# Mutating a nanobody against a DUF1801 domain-containing protein

The target was a DUF1801 domain-containing protein from Bacilli.

Target sequence: MENEEVIAFIDNLGADWQVQLAKQLREMVHRTIPSVEERIQYKKPHFLKNGHYAAVISPSKDAIAFMIMNASGD

Starting nanobody, numbered sequentially along the chain: QVQLVESGGGLVQAGGSLRLSCAASGITGIIVIMAWYRQDPGKQRALVARITIFGIAKYDDSVKGRFTISRDNAKNTVHLQMNSLKPEDTAVYYCNAELFGSKTDYWGQGTQVTVSS

The two are predicted to dock like this:
Amino acid sequence: MENEEVIAFIDNLGADWQVQLAKQLREMVHRTIPSVEERIQYKKPHFLKNGHYAAVISPSKDAIAFMIMNASGD
Amino acid sequence: QVQLVESGGGLVQAGGSLRLSCAASGITGIIVIMAWYRQDPGKQRALVARITIFGIAKYDDSVKGRFTISRDNAKNTVHLQMNSLKPEDTAVYYCNAELFGSKTDYWGQGTQVTVSS
Repeated sequence: MENEEVIAFIDNLGADWQVQLAKQLREMVHRTIPSVEERIQYKKPHFLKNGHYAAVISPSKDAIAFMIMNASGD
Repeated sequence: QVQLVESGGGLVQAGGSLRLSCAASGITGIIVIMAWYRQDPGKQRALVARITIFGIAKYDDSVKGRFTISRDNAKNTVHLQMNSLKPEDTAVYYCNAELFGSKTDYWGQGTQVTVSS
């Protein structure tokens, strides 16, 4: 599912390496969570598995953090 | 630097169970997929089960319903619970890891599983 809001956010990151890394991370998330939902929250991309937060791409000046959130509930 | 170490193989009677474990060390990034492969005598190494970092599992049809793959992301471990074992499951089982951004997969040394009739 294409989400223009997330794509635009990534395309507007300040450095080319950040754009490329964020695109690679987004592609990995889409490959590994079927029918993943994505949206911008708190000025960063969030990814949901079956309605639950699963991952966040958190860019900063000199880095991109990729956070895996607990999706199991156990 | 990345090392995968399998354990839990052995000899078991048909109908029995084994639990394979694999621990990854030397990890400097994200392990996107962890998997178990097996090499049947006289055959190429074949996928048994794989699981993504988000817990999405896929199985070969021959083991579906009998084997369960699981992973612990905090410990970088993957497990294969093998139930209702058959002599046809006899093989060397290999742990595999796909790291984000890596051009090649990482493999363990393999662990022997032997199912006697």

All structures and binding outcomes described here were predicted by computer, and none was measured.

## The CDR2 and CDR3 loops

The first step made the double mutation F54M/F100V. In the nanobody's CDR2, Phe54 had packed against target residues Val29, Thr32, Ile33, Ala54, Ala55, Phe66 and Ile68, with a backbone hydrogen bond to Lys49. In CDR3, Phe100 had covered the target's helical residues Leu21, Gln24, Leu25 and Met28. Predicted affinity was far lower, and no reliable bound structure emerged. Removing both rings probably left these largely nonpolar surfaces poorly filled, although the two effects could not be separated.

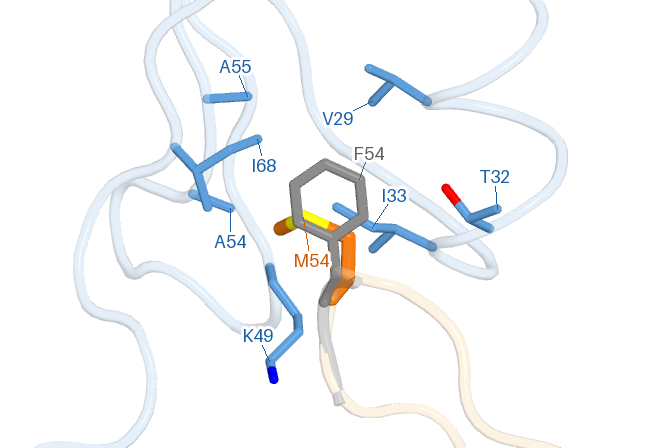
F54M overlaid on the earlier pose, with the old side chain gray, the new one orange, and target residues including Val29, Ile33 and Ile68 blue. Here and below, any dashes link polar atoms that lie close in one sampled model; the discussion ignores those that don't recur across predictions.

The next step, F100Q, changed only the ring that lay against the target helix from Leu21 to Met28. It was predicted to impair binding severely. The nanobody could not be placed with confidence, presumably because a flexible, polar amide was a poor partner for leucine and methionine side chains.

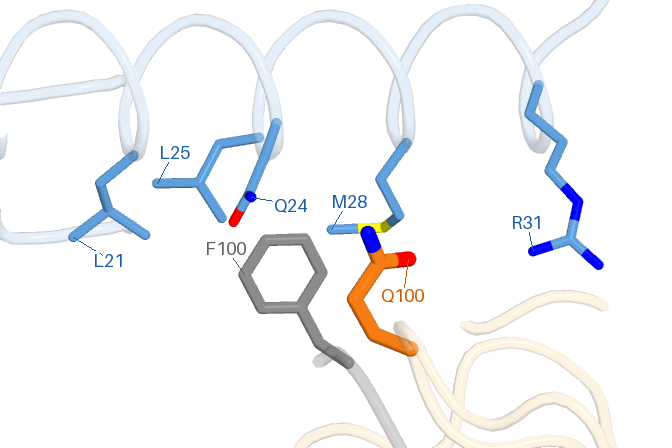
F100Q beside target Leu21, Gln24, Leu25, Met28 and Arg31.

T52Y replaced a CDR2 threonine that had rested against target Thr32 and hydrogen-bonded to its backbone. Predicted binding was greatly reduced, with no dependable model of the complex. Tyrosine carries its hydroxyl much farther from the main chain, and its ring was probably too large for such close quarters.

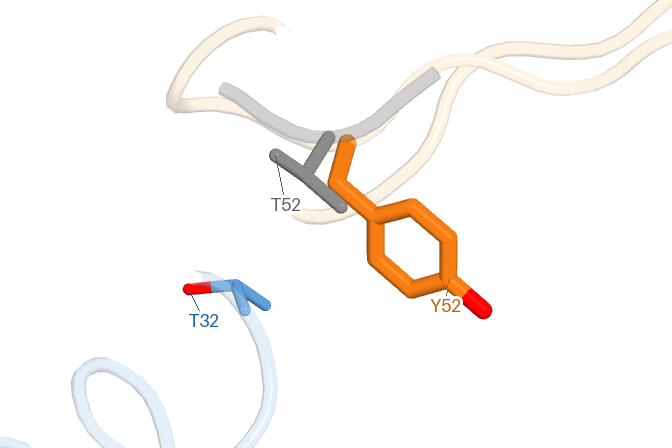
T52Y next to target Thr32.

G101L added a side chain at a CDR3 glycine that had made no consistent contact with the target. Predicted affinity was higher, and this variant replaced the starting design as the baseline. Leu101 lay against target Gln24, which suggested that it extended the surface already buried by the neighbouring Phe100. Replacing glycine may also have made the loop less flexible.

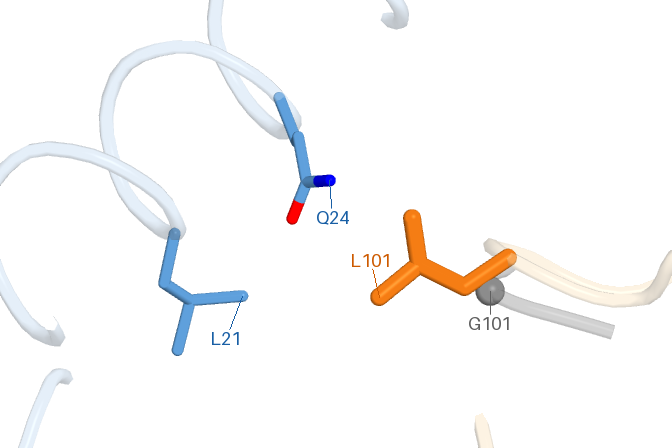
G101L with target Leu21 and Gln24.

On this baseline, F100N exchanged the ring covering target Leu21, Gln24, Leu25 and Met28 for a short amide. The mutation was predicted to be highly damaging, and the binding geometry became uncertain. As with glutamine, the likely cause was lost hydrophobic packing, for which Leu101 apparently could not compensate.

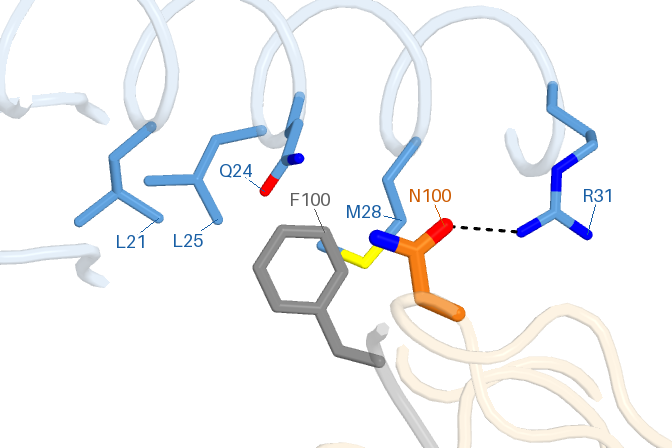
F100N facing target Leu21, Gln24, Leu25, Met28 and Arg31.

G55Q/Y59A altered two CDR2 residues, neither of which had touched the target consistently. Predicted binding was improved, and both mutations joined G101L in the baseline. Gln55 only grazed target Lys49, while Ala59 still had no regular partner on the target. These contacts did little to explain the gain, and neither mutation could be credited individually.

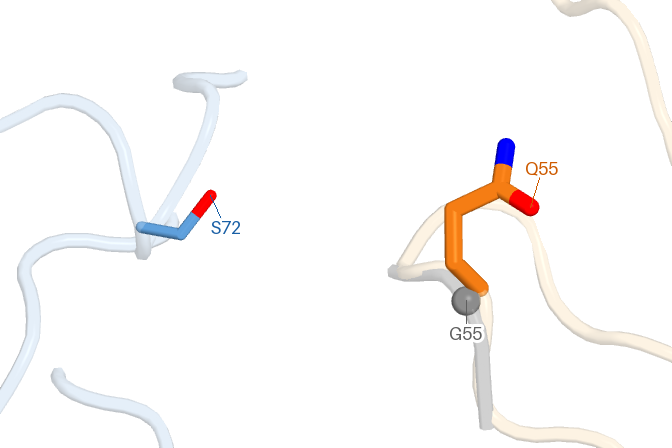
G55Q shown with target Ser72.

## The hydrophobic surfaces around target Met28 and Ile68

F54Y/F100L added a hydroxyl to the CDR2 ring that sat among target Val29, Ile33, Phe66 and their neighbours, and shortened the CDR3 residue on the target helix. Predicted affinity fell far below that of the baseline. Tyr54 hydrogen-bonded to the backbone of target Ala54 and reached Ala71, but lost Val29, Ala55, Phe66 and the bond to Lys49. Leu100 touched only target Met28 and Phe66. The nanobody's Ile30 and Ile53 changed partners, and its Leu101 left target Gln24. The interface seemed to have shifted, at a cost that the new hydrogen bond did not repay.

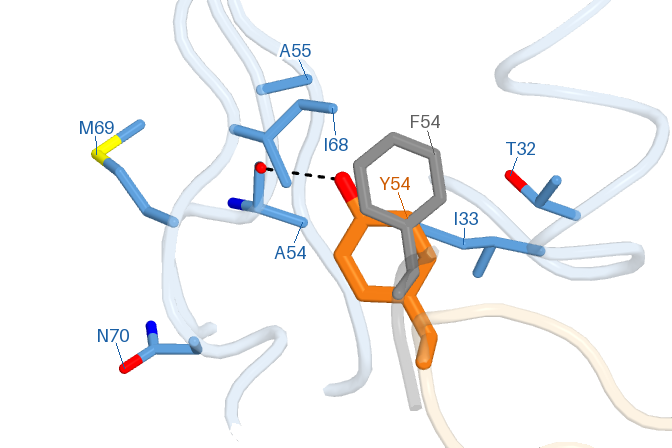
F54Y among target residues including Thr32, Ile33, Ala54 and Ile68.

F54M/F100W put a flexible chain in place of the ring beside target Val29 and Ile68, and a larger ring in place of the one on target Leu25 and Met28. The pair was predicted to impair binding strongly. No trustworthy pose was obtained, so a poorer shape match at one or both sites could only be inferred.

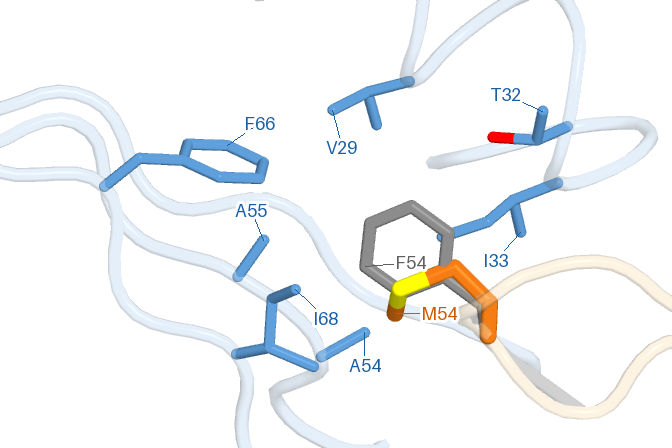
F54M superimposed on the earlier pose, near target Val29, Ile33, Phe66 and Ile68.

I30L/I53W changed the CDR1 isoleucine that touched target Phe66 and the CDR2 isoleucine that touched target Ile68. Predicted binding was sharply reduced, and the complex could not be modelled reliably. The bulky indole may have crowded the interface, or leucine's different branching may have disturbed CDR1.

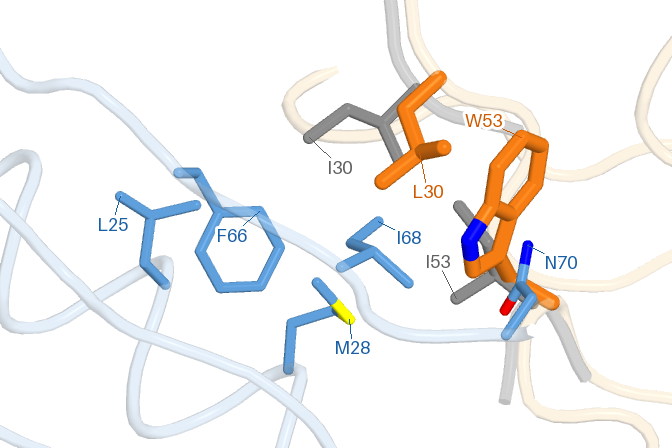
I30L/I53W with target Leu25, Met28, Phe66, Ile68 and Asn70.

## The target segment from Arg31 to Pro34

T52S removed a methyl group from the nanobody's Thr52, which in this baseline contacted target Thr32 without the earlier hydrogen bond. Predicted binding was essentially unchanged, and threonine was retained. Ser52 still met target Thr32, while the nanobody's Ile56 traded target Pro34 for Ile33. Together with T52Y, this suggested that small size mattered more here than the methyl group.

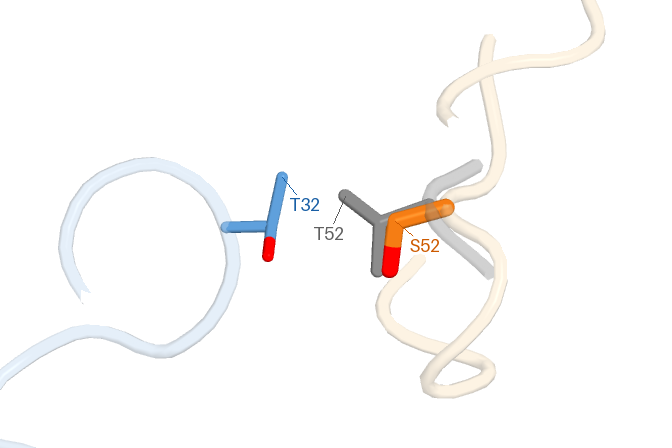
T52S beside target Thr32.

E98H replaced the CDR3 glutamate that had formed a salt bridge with target Arg31. Predicted affinity was lower. His98 made no lasting contact with the target, probably because histidine, mostly neutral at physiological pH, offered no negative charge to pair with the arginine.

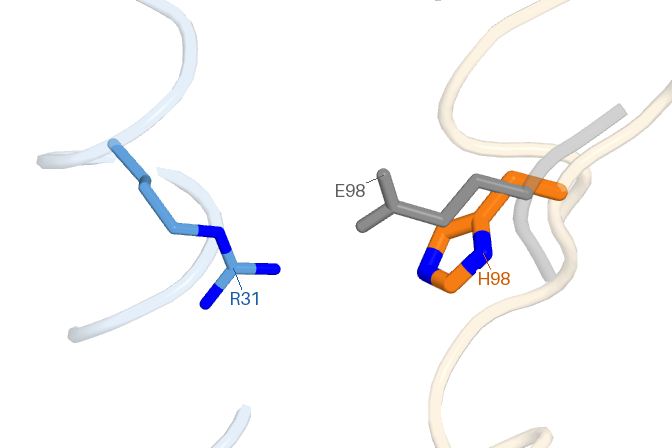
E98H near target Arg31.

I56T placed a smaller, polar residue where the nanobody's Ile56 had lain against target Pro34 and Lys49. It was predicted to be tolerated, with no clear gain, and was not carried forward. Thr56 stayed on target Pro34 and hydrogen-bonded to the backbone of Thr32, but no longer reached Lys49. The new bond may have roughly offset the lost packing.

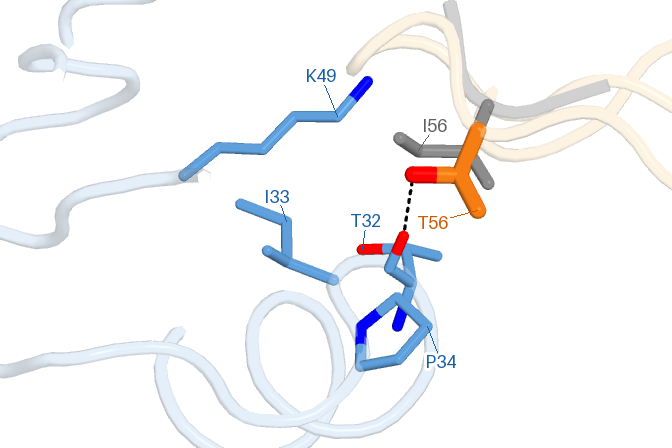
I56T with target Thr32, Ile33, Pro34 and Lys49.

I56V shortened the same isoleucine, between target Pro34 and Lys49, by one carbon. This mutation was predicted to be advantageous and entered the baseline. Val56 kept both partners, so the contacts alone did not account for the difference. A compact, β-branched side chain may have fitted more easily while preserving the nonpolar character that threonine gave up.

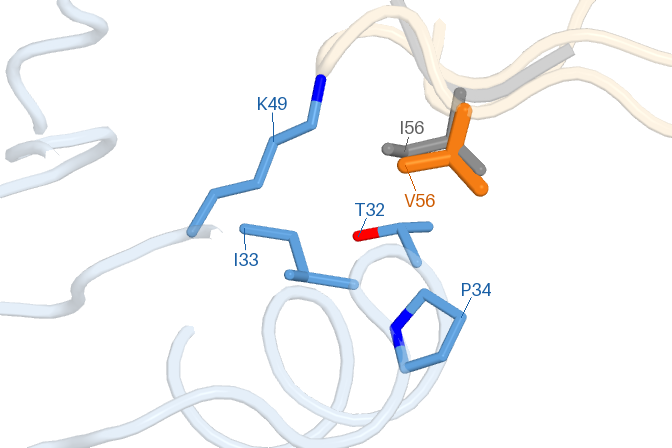
I56V with target Thr32, Ile33, Pro34 and Lys49.

## The target's helical face and adjoining strands

T52S/F100L changed the nanobody's Thr52, which now both touched target Thr32 and hydrogen-bonded to its backbone, along with Phe100 on the target helix. Predicted affinity was much lower. Ser52 kept the contact but not the bond, and Leu100 held target Leu25 and Met28 while losing Leu21 and Gln24. In CDR1, Ile30 left target Phe66 and Ile33 met target Thr32. Since T52S alone had been tolerated earlier, the leucine was the likelier cause.

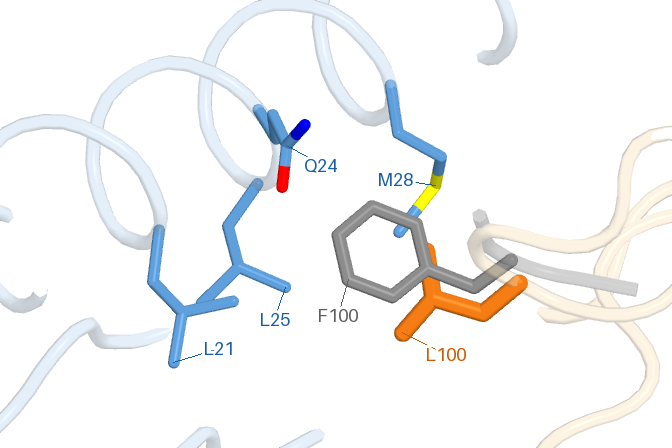
F100L, from the double mutant, against target Leu21, Gln24, Leu25 and Met28.

V32T/V56L replaced two nanobody valines: Val32, which contacted target Met28, and Val56, which contacted target Pro34 and Lys49. The combination was predicted to be very damaging. The new threonine remained on Met28, whereas Leu56 kept Lys49 but moved from Pro34 to target Ile33. A hydroxyl against methionine, a poorly fitting leucine, or both could have been responsible.

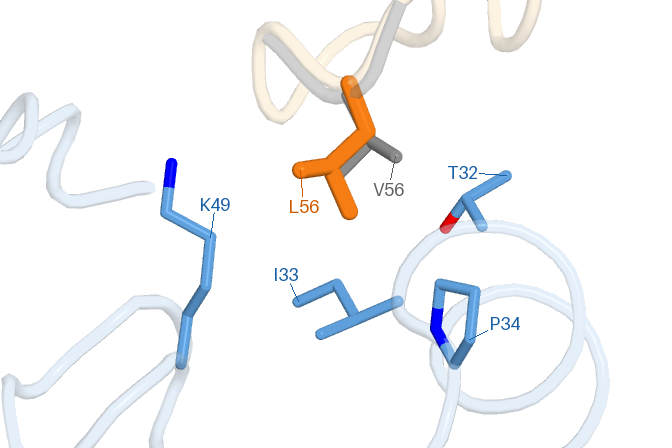
V56L near target Thr32, Ile33, Pro34 and Lys49.

F54W/Q55Y enlarged both the CDR2 ring lodged between the target's helix and strands and the glutamine that brushed target Lys49. Predicted binding was reduced. Trp54 retained most of phenylalanine's partners, lost target Ala55, and added target Met28 and a hydrogen bond to the backbone of target Ala54. Tyr55 reached target Gly73. The added contacts did not explain the decline, though accommodating larger rings may have introduced strain.

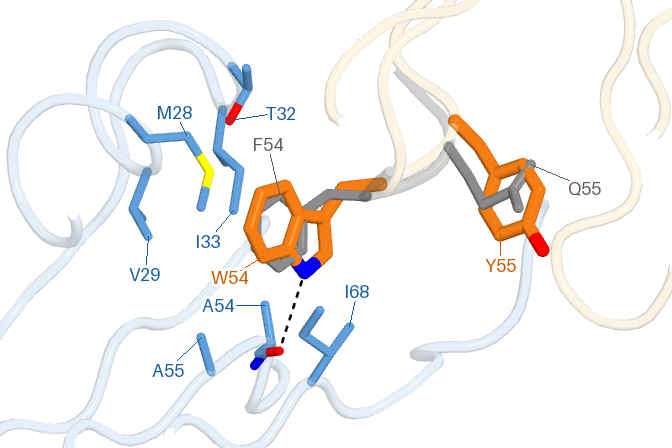
F54W/Q55Y among target residues including Met28, Val29, Ala54 and Ile68.

F100W, made by itself, enlarged the ring on target Leu21, Gln24, Leu25 and Met28. It was predicted to impair binding, though less severely than the amides at this position. Trp100 touched the same residues, but the nanobody's Ile30 parted from target Phe66. The indole seemed to supply suitable chemistry with enough extra bulk to disturb nearby packing.

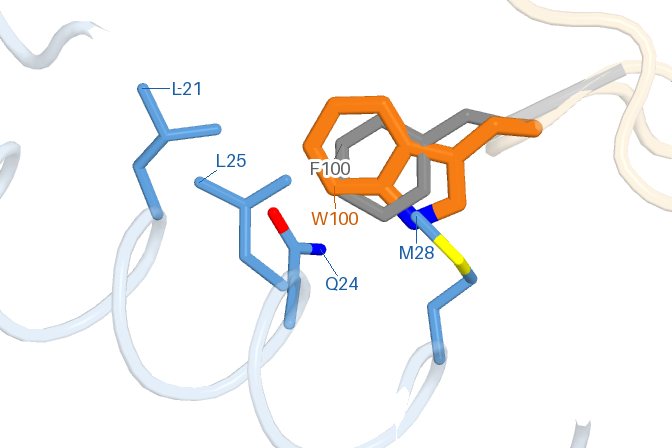
F100W over target Leu21, Gln24, Leu25 and Met28.

I53Y introduced a ring where the nanobody's isoleucine had met target Ile68. Predicted affinity was far lower. Tyr53 still touched Ile68, but elsewhere in CDR2, Phe54 lost target Val29 and Val56 lost target Lys49. The larger residue probably displaced the loop, an interpretation also consistent with I30L/I53W.

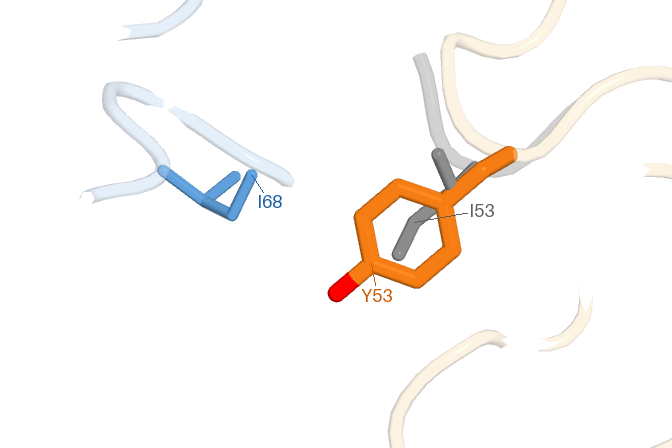
I53Y beside target Ile68.

F100L, as a single mutation, substituted an aliphatic side chain for the ring spanning target Leu21 to Met28. Predicted binding was greatly reduced. Leu100 reached only target Leu25 and Met28. The nanobody's Ile30 and Phe54 both lost target Phe66, although its Ile33 gained target Thr32. Hydrophobicity alone thus appeared insufficient at position 100, where the reach and flat face of a phenyl ring probably mattered too.

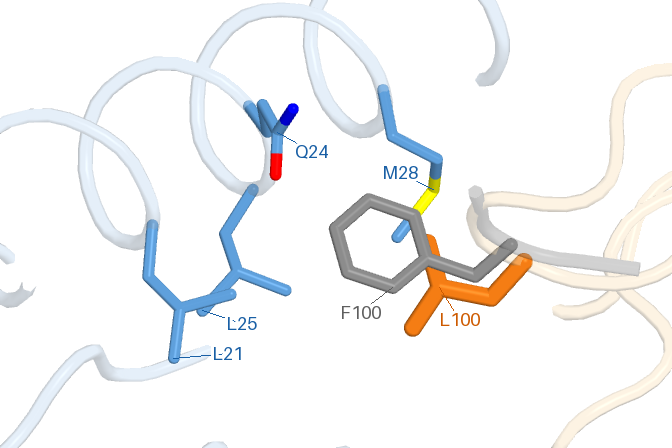
F100L alongside target Leu21, Gln24, Leu25 and Met28.

## The complete interface

The best design carried G55Q/I56V/Y59A/G101L. Its predicted affinity was far higher than that of the starting nanobody, and its interface was modelled with confidence.

Final sequence: QVQLVESGGGLVQAGGSLRLSCAASGITGIIVIMAWYRQDPGKQRALVARITIFQVAKADDSVKGRFTISRDNAKNTVHLQMNSLKPEDTAVYYCNAELFLSKTDYWGQGTQVTVSS

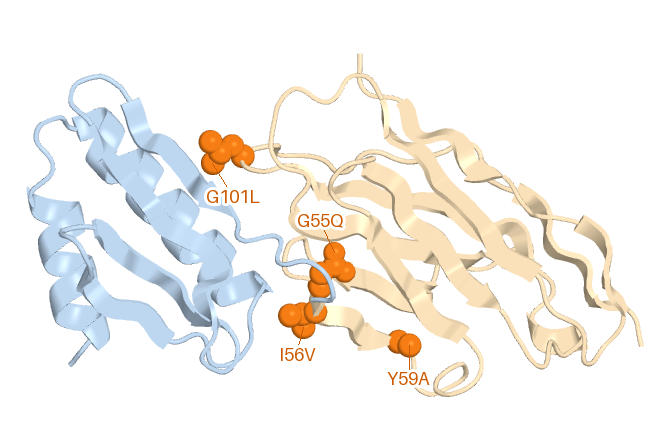
The final complex, with the target pale blue, the nanobody pale orange, and side chains that differ from the start as orange spheres.

The predictions favored a binder built around two phenylalanines. Phe100 covered the target helix from Leu21 to Met28, where polar, smaller and larger replacements all lowered predicted affinity. Phe54 bridged the target's helix and strands. Every variant that replaced it fared worse, although it was never mutated alone.

Around these rings, the favored side chains were mostly compact: a small hydroxyl-bearing residue at position 52 against target Thr32, isoleucine at 53 against target Ile68, and valine at 56 against target Pro34 and Lys49. An acidic residue at 98 complemented target Arg31. The nanobody's Ile30 and Val32, tested only in double mutants, supplied nonpolar contacts with target Phe66 and Met28, respectively. At the edges, the predictions favored leucine at 101 against target Gln24, and Gln55 with Ala59 as a pair.

The changes to avoid, by the same predictions, were replacing either phenylalanine, putting bulky rings at positions 52 or 53, and removing the negative charge at 98.